# Editing a minibinder against a flavin reductase family protein

The target is a flavin reductase family protein from Corynebacterium hindlerae, possibly a single domain of it. The site combines a short helix with neighbouring loops and strands.

Target sequence: MSITEFKQAVSRFPSGVTVVAAEVDGEKVGLTVSSFASLSLEPPMVLACIDSRSASLAKLLHATEVGISILSEHQADYARRFASKIEDRFESVSHHQRGGAVLLDDAAAWLTGSISSAITDGDHTILTFRVTDFAANDNVRPLFYVQGQLLSIA

Starting minibinder, 88 residues: MSMAKTYSRLGQDPRNARLVAYNMSGALEDGDISEEELEEVVAGLPREVQEALLSYAREDAERALDPDIKESFEIVARIAERALRESQ

Backbone model:
């Protein structure tokens, strides 16, 4: 089994794209996550799987409140930006906060909440979030990720 | 917040040890923390966590396919082993 063949297989499953972001000790932290799923309705919960070697993950674990922006079809550049290693990810990025939760403006949807659990298995960590507030943007369509490509719905 | 401060806080809870070992490996490879800084952090962690870091880092070094990742885990393991020796 090759890692390349594994990635090719799993990338057939289309997903949205999120940016998970917070302010921790006065510093904004954010990263792109496509491994996102709805987890629970009562209470409302979601999950995200993040590379365990990510510095952003380690910092996010100290956040009291976290924002999750489900990216719109117009925000492929943000998907790439928050997946990169540049130091000033938030420079020139329109965003706002609700307490410690950092949210990207004009996204397709927003969630705020707190980390409920962190489970490390293999080379990733599953974060579960208890969601305390949410909203959808009816004026835009979401960004899609499939087979390594960032796409909009045709 | 520095990676040294991050690990000093996370590493107080043994339940974080596997995550912390992985993350320390990444931070060393990326240059976000030096070996010297990491030695100081690990020396300040509970003995139970130092033991867990050693065990996880050795296991992960053995499994690593990328030589640079393997080396990073080996460094974490050496740091944990030294801390255990010096805390006796």
């Amino acid at each position: 089994m090759s890692i390349t063949e594994f990635k090719q297989a799993v990338s057939r499953f289309p997903s949205g794209v999120t940016v998970v972001a917070a302010e921790v000790d006065g510093e904004k932290v954010g990263l792109t996550v496509s491994s996102f799923a709805s987890l629970s309705l009562e209470p409302p919960m979601v999950l995200a799987c993040i590379d365990s070697r990510s510095a952003s993950l380690a910092k996010l674990l100290h956040a009291t409140e976290v924002g999750i922006s489900i990216l719109s079809e117009h925000q492929a550049d943000y998907a790439r930006r928050f997946a990169s290693k540049i130091e000033d990810r938030f420079e020139s990025v329109s965003h706002h906060q609700r307490g410690g939760a950092v949210l990207l403006d004009d996204a397709a949807a927003w969630l705020t909440g707190s980390i409920s659990s962190a489970i490390t298995d293999g080379d990733h960590t599953i974060l579960t979030f208890r969601v305390t507030d949410f909203a959808a943007n009816d004026n835009v369509r979401p960004l899609f990720y499939v087979q390594g490509q960032l796409l909009s719905i045709a | 917040m520095s990676m040294a401060k991050t690990y000093s806080r996370l590493g107080q809870d043994p339940r974080n040890a596997r995550l912390v070992a992985y993350n320390m490996s990444g931070a060393l490879e990326d240059g976000d923390i030096s070996e010297e800084e990491l030695e100081e952090v690990v020396a300040g962690l509970p003995r139970e966590v130092q033991e867990a870091l050693l065990s996880y880092a050795r296991e992960d070094a053995e499994r690593a396919l990328d030589p640079d990742i393997k080396e990073s885990f080996e460094i974490v393991a050496r740091i944990a082993e030294r801390a255990l020796r010096e805390s006796q």

All structures and outcomes here come from prediction, not measurement. Each design edits the binder and is compared with the incumbent, the best design so far.

## Glutamate 29 to tyrosine, leucine 65 to phenylalanine

Problem: Is the predicted effect on affinity positive, negative or null?

Solution: Negative. Glu29, in the binder's second helix, forms a salt bridge with target Arg53, while loop residue Leu65 only grazes target Ile3. The variant cannot be placed reliably, perhaps because tyrosine lacks the pairing charge.

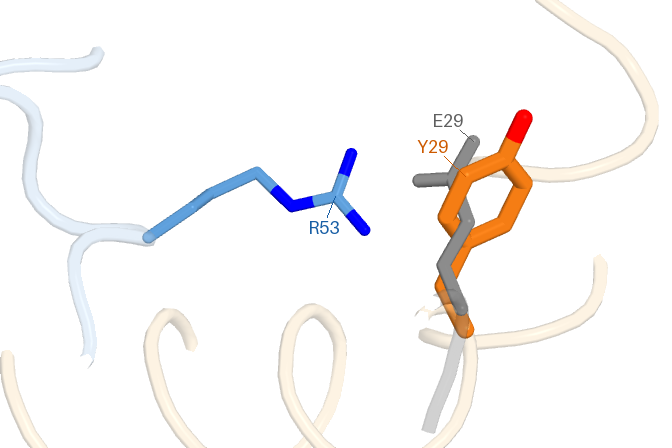
Glutamate 29 to tyrosine near target Arg53, with old side chains gray, new ones orange and target residues blue. Each close-up shows one of several predicted models, with close polar atoms joined by dashes; a bond that most other predictions lack is treated as absent in the text.

## Arginine 9 to asparagine, leucine 19 to valine

Problem: For predicted binding, is this an upgrade or a downgrade?

Solution: A downgrade. In the first helix, Asn9 keeps arginine's packing on target His62 but loses its salt bridge to Asp25. In the second, Val19 retains target Leu57 and Leu61, trading Ser52 for Thr125. Either shorter side chain could be responsible.

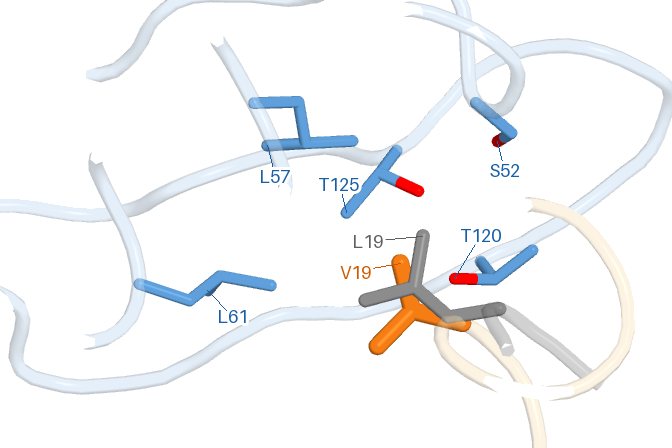
Leucine 19 to valine among target Ser52, Leu57, Leu61, Thr120 and Thr125.

## Leucine 10 to serine, leucine 19 to aspartate

Problem: Does the target get a stronger predicted partner?

Solution: No, a much weaker one. Binder Leu10 rests on target Ala58, Leu61 and His62, and Leu19 on Ser52, Leu57 and Leu61. No dependable pose remains, plausibly because polar replacements suit this greasy patch poorly.

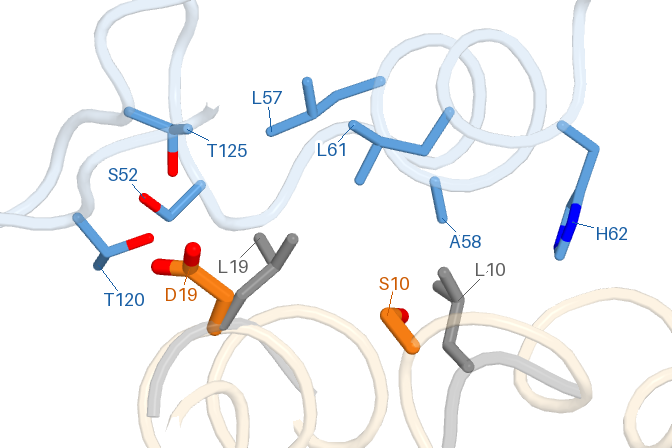
Both edits, overlaid on the incumbent's pose, near target Leu57, Ala58, Leu61 and His62.

## Arginine 9 to histidine, isoleucine 69 to aspartate

Problem: Is modelled binding enhanced?

Solution: No, greatly diminished. Binder Arg9 pairs with target Asp25, and Ile69, in the fifth helix, packs on target Arg53. Aspartate might seem a natural partner for arginine, yet the placement becomes uncertain. Lost charge or lost hydrophobic packing may explain it.

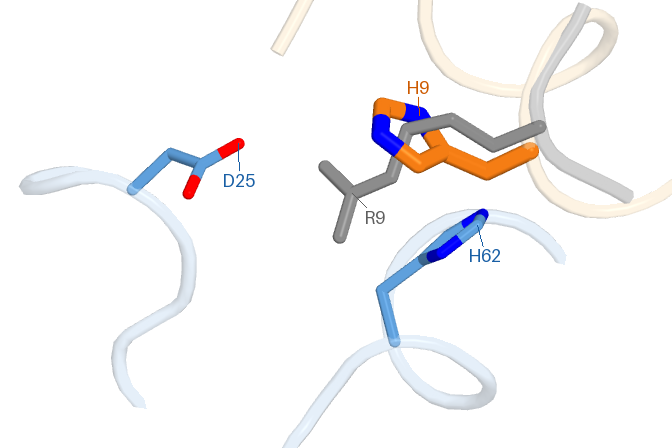
Arginine 9 to histidine beside target Asp25 and His62.

## Methionine 3 to aspartate, tyrosine 22 to tryptophan

Problem: Would you expect a stronger or weaker binder?

Solution: Much weaker. Binder Met3 covers target Ala55. Tyr22, in the second helix, lies against target Ser52, Arg53, Gly122 and Asp123 and hydrogen-bonds to the Gly122 backbone. No trustworthy pose emerges; tryptophan may be too bulky, or aspartate too polar.

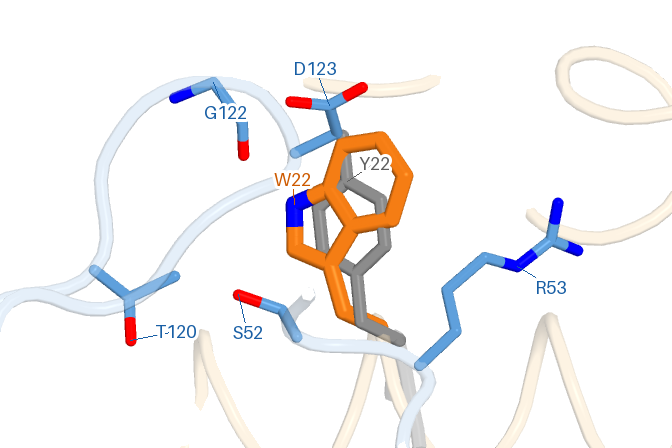
Tyrosine 22 to tryptophan among target Ser52, Arg53, Gly122 and Asp123.

## Methionine 1 to phenylalanine, leucine 10 to proline

Problem: What is the effect on computed affinity?

Solution: Strongly negative. Binder Met1 packs on target Asp25 and His62, with a backbone hydrogen bond to Glu27. The variant has no reliable placement. Proline could both distort the first helix and remove leucine's hydrophobic contact.

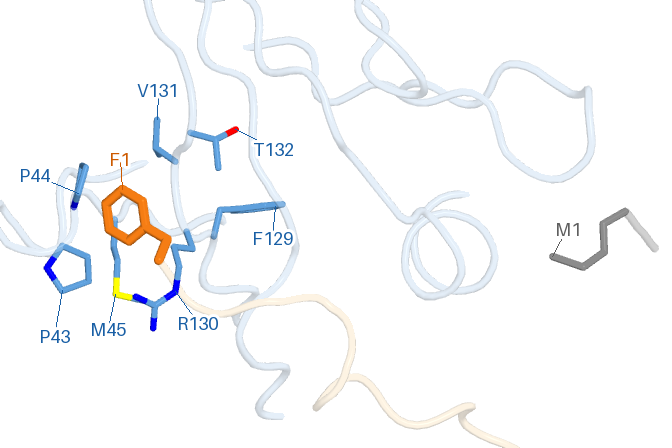
Methionine 1 to phenylalanine, overlaid on the incumbent's pose, with target Pro43, Pro44, Met45 and Phe129 to Thr132.

## Arginine 9 to aspartate, glycine 26 to asparagine

Problem: Is this a predicted upgrade or downgrade?

Solution: A large downgrade. Binder Arg9 pairs with target Asp25, which aspartate would probably repel. Gly26, in the second helix, brushes target Arg53, where a side chain might crowd. Without a credible pose, both explanations stay tentative.

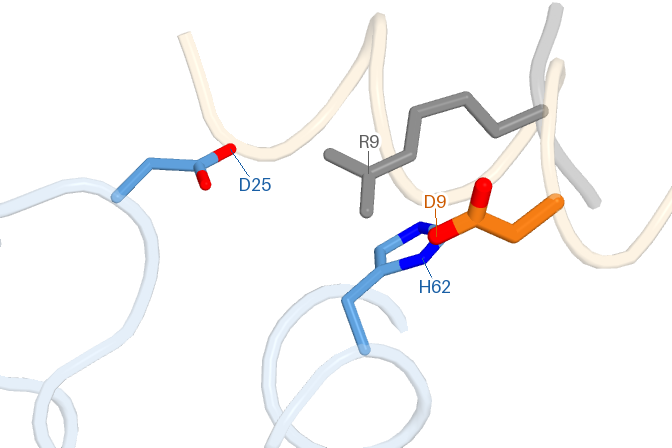
Arginine 9 to aspartate, overlaid on the incumbent's pose, near target Asp25 and His62.

## Tyrosine 22 to histidine, glycine 26 to glutamine

Problem: Could you check whether this makes a stronger predicted partner?

Solution: No, a far weaker one. Both binder positions face target Arg53, and the pose becomes unreliable. Histidine may fall short of tyrosine's hydrogen bond to target Gly122, or glutamine may need more room than glycine leaves.

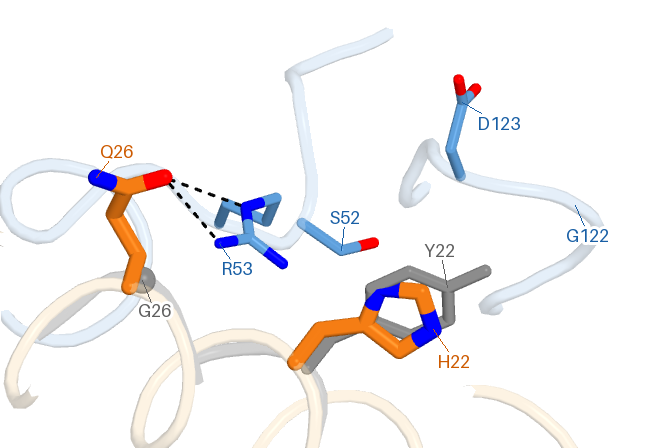
Tyrosine 22 to histidine and glycine 26 to glutamine near target Ser52, Arg53, Gly122 and Asp123.

## Leucine 19 to methionine, serine 72 to threonine

Problem: Is predicted binding enhanced?

Solution: Yes, enhanced. Binder Met19 keeps target Leu57 and Leu61 while leaving Ser52. Thr72, in the fifth helix, skims target Arg53 as serine does. Flexible methionine may fit the leucines better, though neither edit is isolated. Both carry forward in the new incumbent.

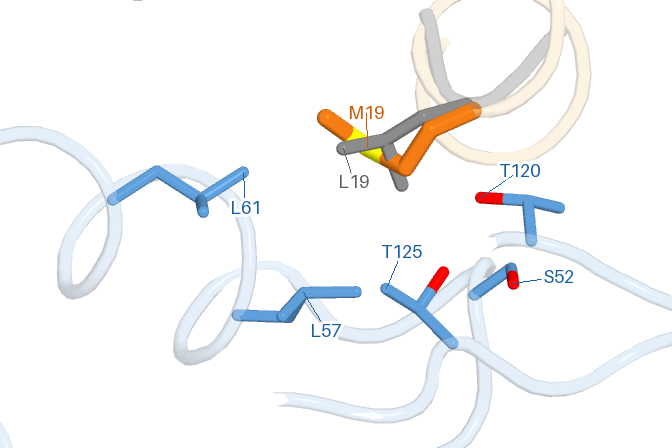
Leucine 19 to methionine among target Ser52, Leu57, Leu61, Thr120 and Thr125.

## Methionine 1 to phenylalanine, threonine 6 to histidine

Problem: Is the modelled binder stronger or weaker?

Solution: Weaker. Binder Phe1 leaves target Asp25 and Glu27 for Ala58 and Lys59, keeping His62. His6 retains threonine's packing on target Ala58 and adds hydrogen bonds to its backbone and to His62, which binder Arg9 now also hydrogen-bonds. However, binder Leu10 loses target Ala58 and Met19 loses Leu57, suggesting that the rings disturb the hydrophobic fit.

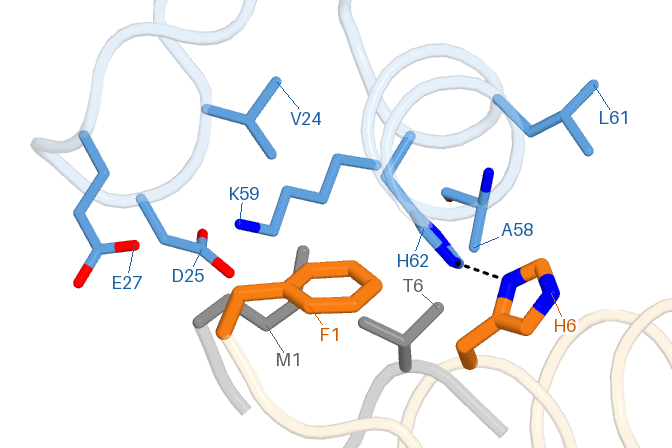
Methionine 1 to phenylalanine and threonine 6 to histidine near target Asp25, Glu27, Ala58, Lys59 and His62.

## Glutamate 29 to tryptophan, threonine 72 to tryptophan

Problem: Is the expected effect on affinity positive, negative or null?

Solution: Strongly negative. Binder Glu29 pairs with target Arg53, and Thr72 lightly touches it. The variant finds no convincing pose; the large rings remove a charge and may crowd the arginine.

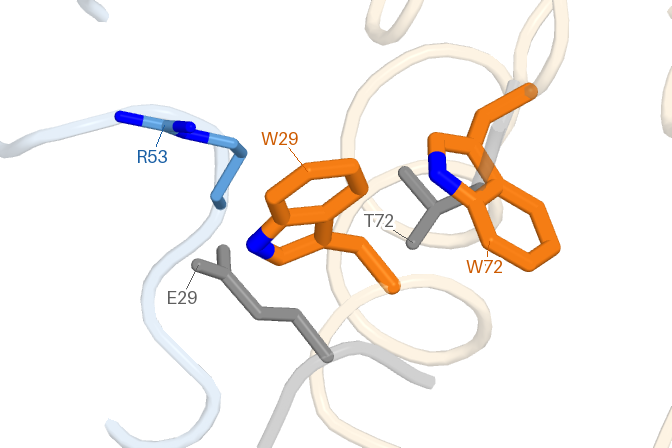
Both tryptophan edits near target Arg53.

## Arginine 9 to glutamate, glutamate 29 to proline

Problem: Upgrade or downgrade for computed binding?

Solution: A steep downgrade. The original binder residues form salt bridges with target Asp25 and Arg53, respectively. Neither replacement can, and proline may also disrupt the second helix. The placement is unreliable.

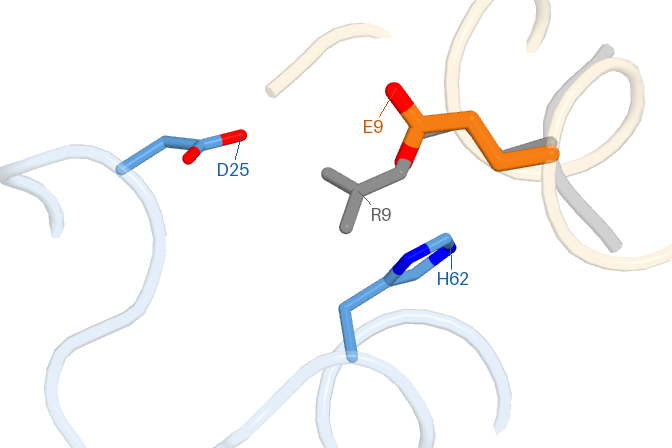
Arginine 9 to glutamate beside target Asp25 and His62.

## Asparagine 16 to leucine, leucine 45 to phenylalanine

Problem: Does the target gain a stronger modelled partner?

Solution: Yes, a stronger one. Neither original residue contacts the target steadily. Binder Leu16, in the second helix, now grazes target Ala118, while loop residue Phe45 makes no lasting contact. That faint hydrophobic touch explains little. Both edits join the incumbent.

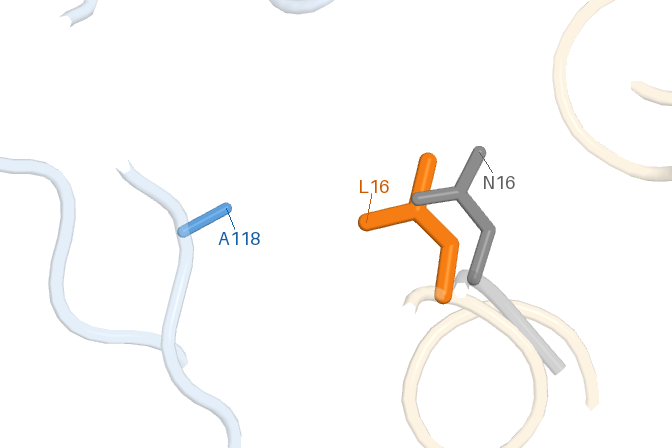
Asparagine 16 to leucine near target Ala118.

## Threonine 6 to valine, leucine 16 to glutamate

Problem: Is computed binding enhanced?

Solution: No, diminished. Binder Val6 preserves threonine's packing on target Ala58 and backbone hydrogen bond to His62, and adds packing on His62. Glu16 loses leucine's touch on target Ala118, so its charge is a plausible, unproven cause.

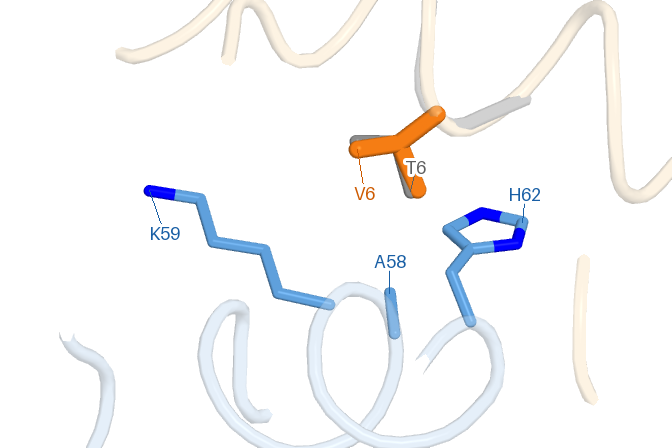
Threonine 6 to valine near target Ala58, Lys59 and His62.

## Aspartate 60 to alanine, leucine 65 to serine

Problem: Would you predict a stronger or weaker binder?

Solution: Stronger. Neither binder position, in the fourth helix and a following loop, steadily contacts the target before or after, and binder Tyr22 stops packing on target Gly122. The contacts do not explain the gain. Both edits are kept.

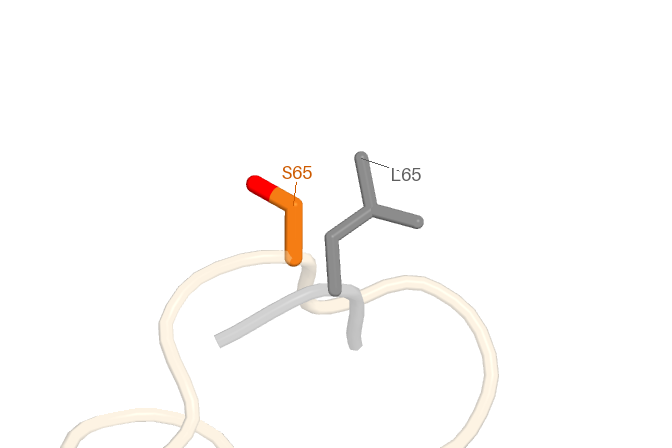
Leucine 65 to serine, with no target residue close enough to draw.

## What this target wants

The last incumbent is the best design, confidently placed and predicted to bind far better than the start. It carries Leu16, Met19, Phe45, Ala60, Ser65 and Thr72.

Final sequence: MSMAKTYSRLGQDPRLARMVAYNMSGALEDGDISEEELEEVVAGFPREVQEALLSYAREAAERASDPDIKETFEIVARIAERALRESQ

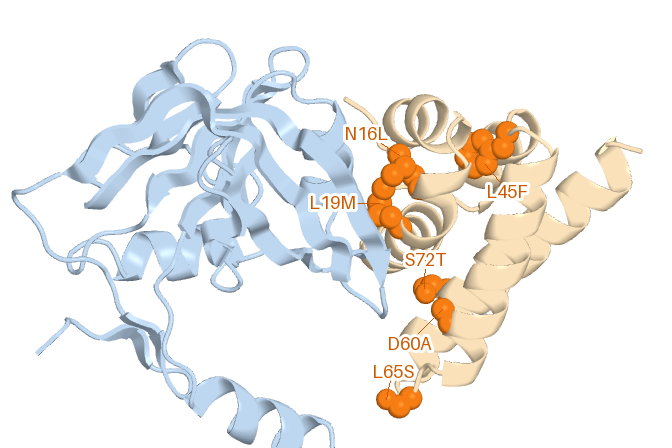
The final complex, target pale blue and binder pale orange, with changed side chains as orange spheres.

Because edits come in pairs, single-position lessons are inferences. The predictions favor hydrophobic cover for the target helix: binder Leu10 and Met19 over Leu57, Ala58 and Leu61, flanked by Met1, Met3 and Thr6. They also favor keeping binder Arg9, which ends up hydrogen-bonded to target His62 rather than paired with Asp25.

Around target Arg53, the favored binder packs with Tyr22 and Ile69, hydrogen-bonds through Ser25 and pairs charges through Glu29. Binder Asn23 hydrogen-bonds to the backbone of target Ser52 and Ser54, and Asp30 pairs with target Lys85.

The predictions argue against polar residues at binder positions 10 and 19, acids at 9, prolines in the contacting helices, replacing Tyr22 or Glu29, and added bulk at position 26 or large rings at 1 and 72.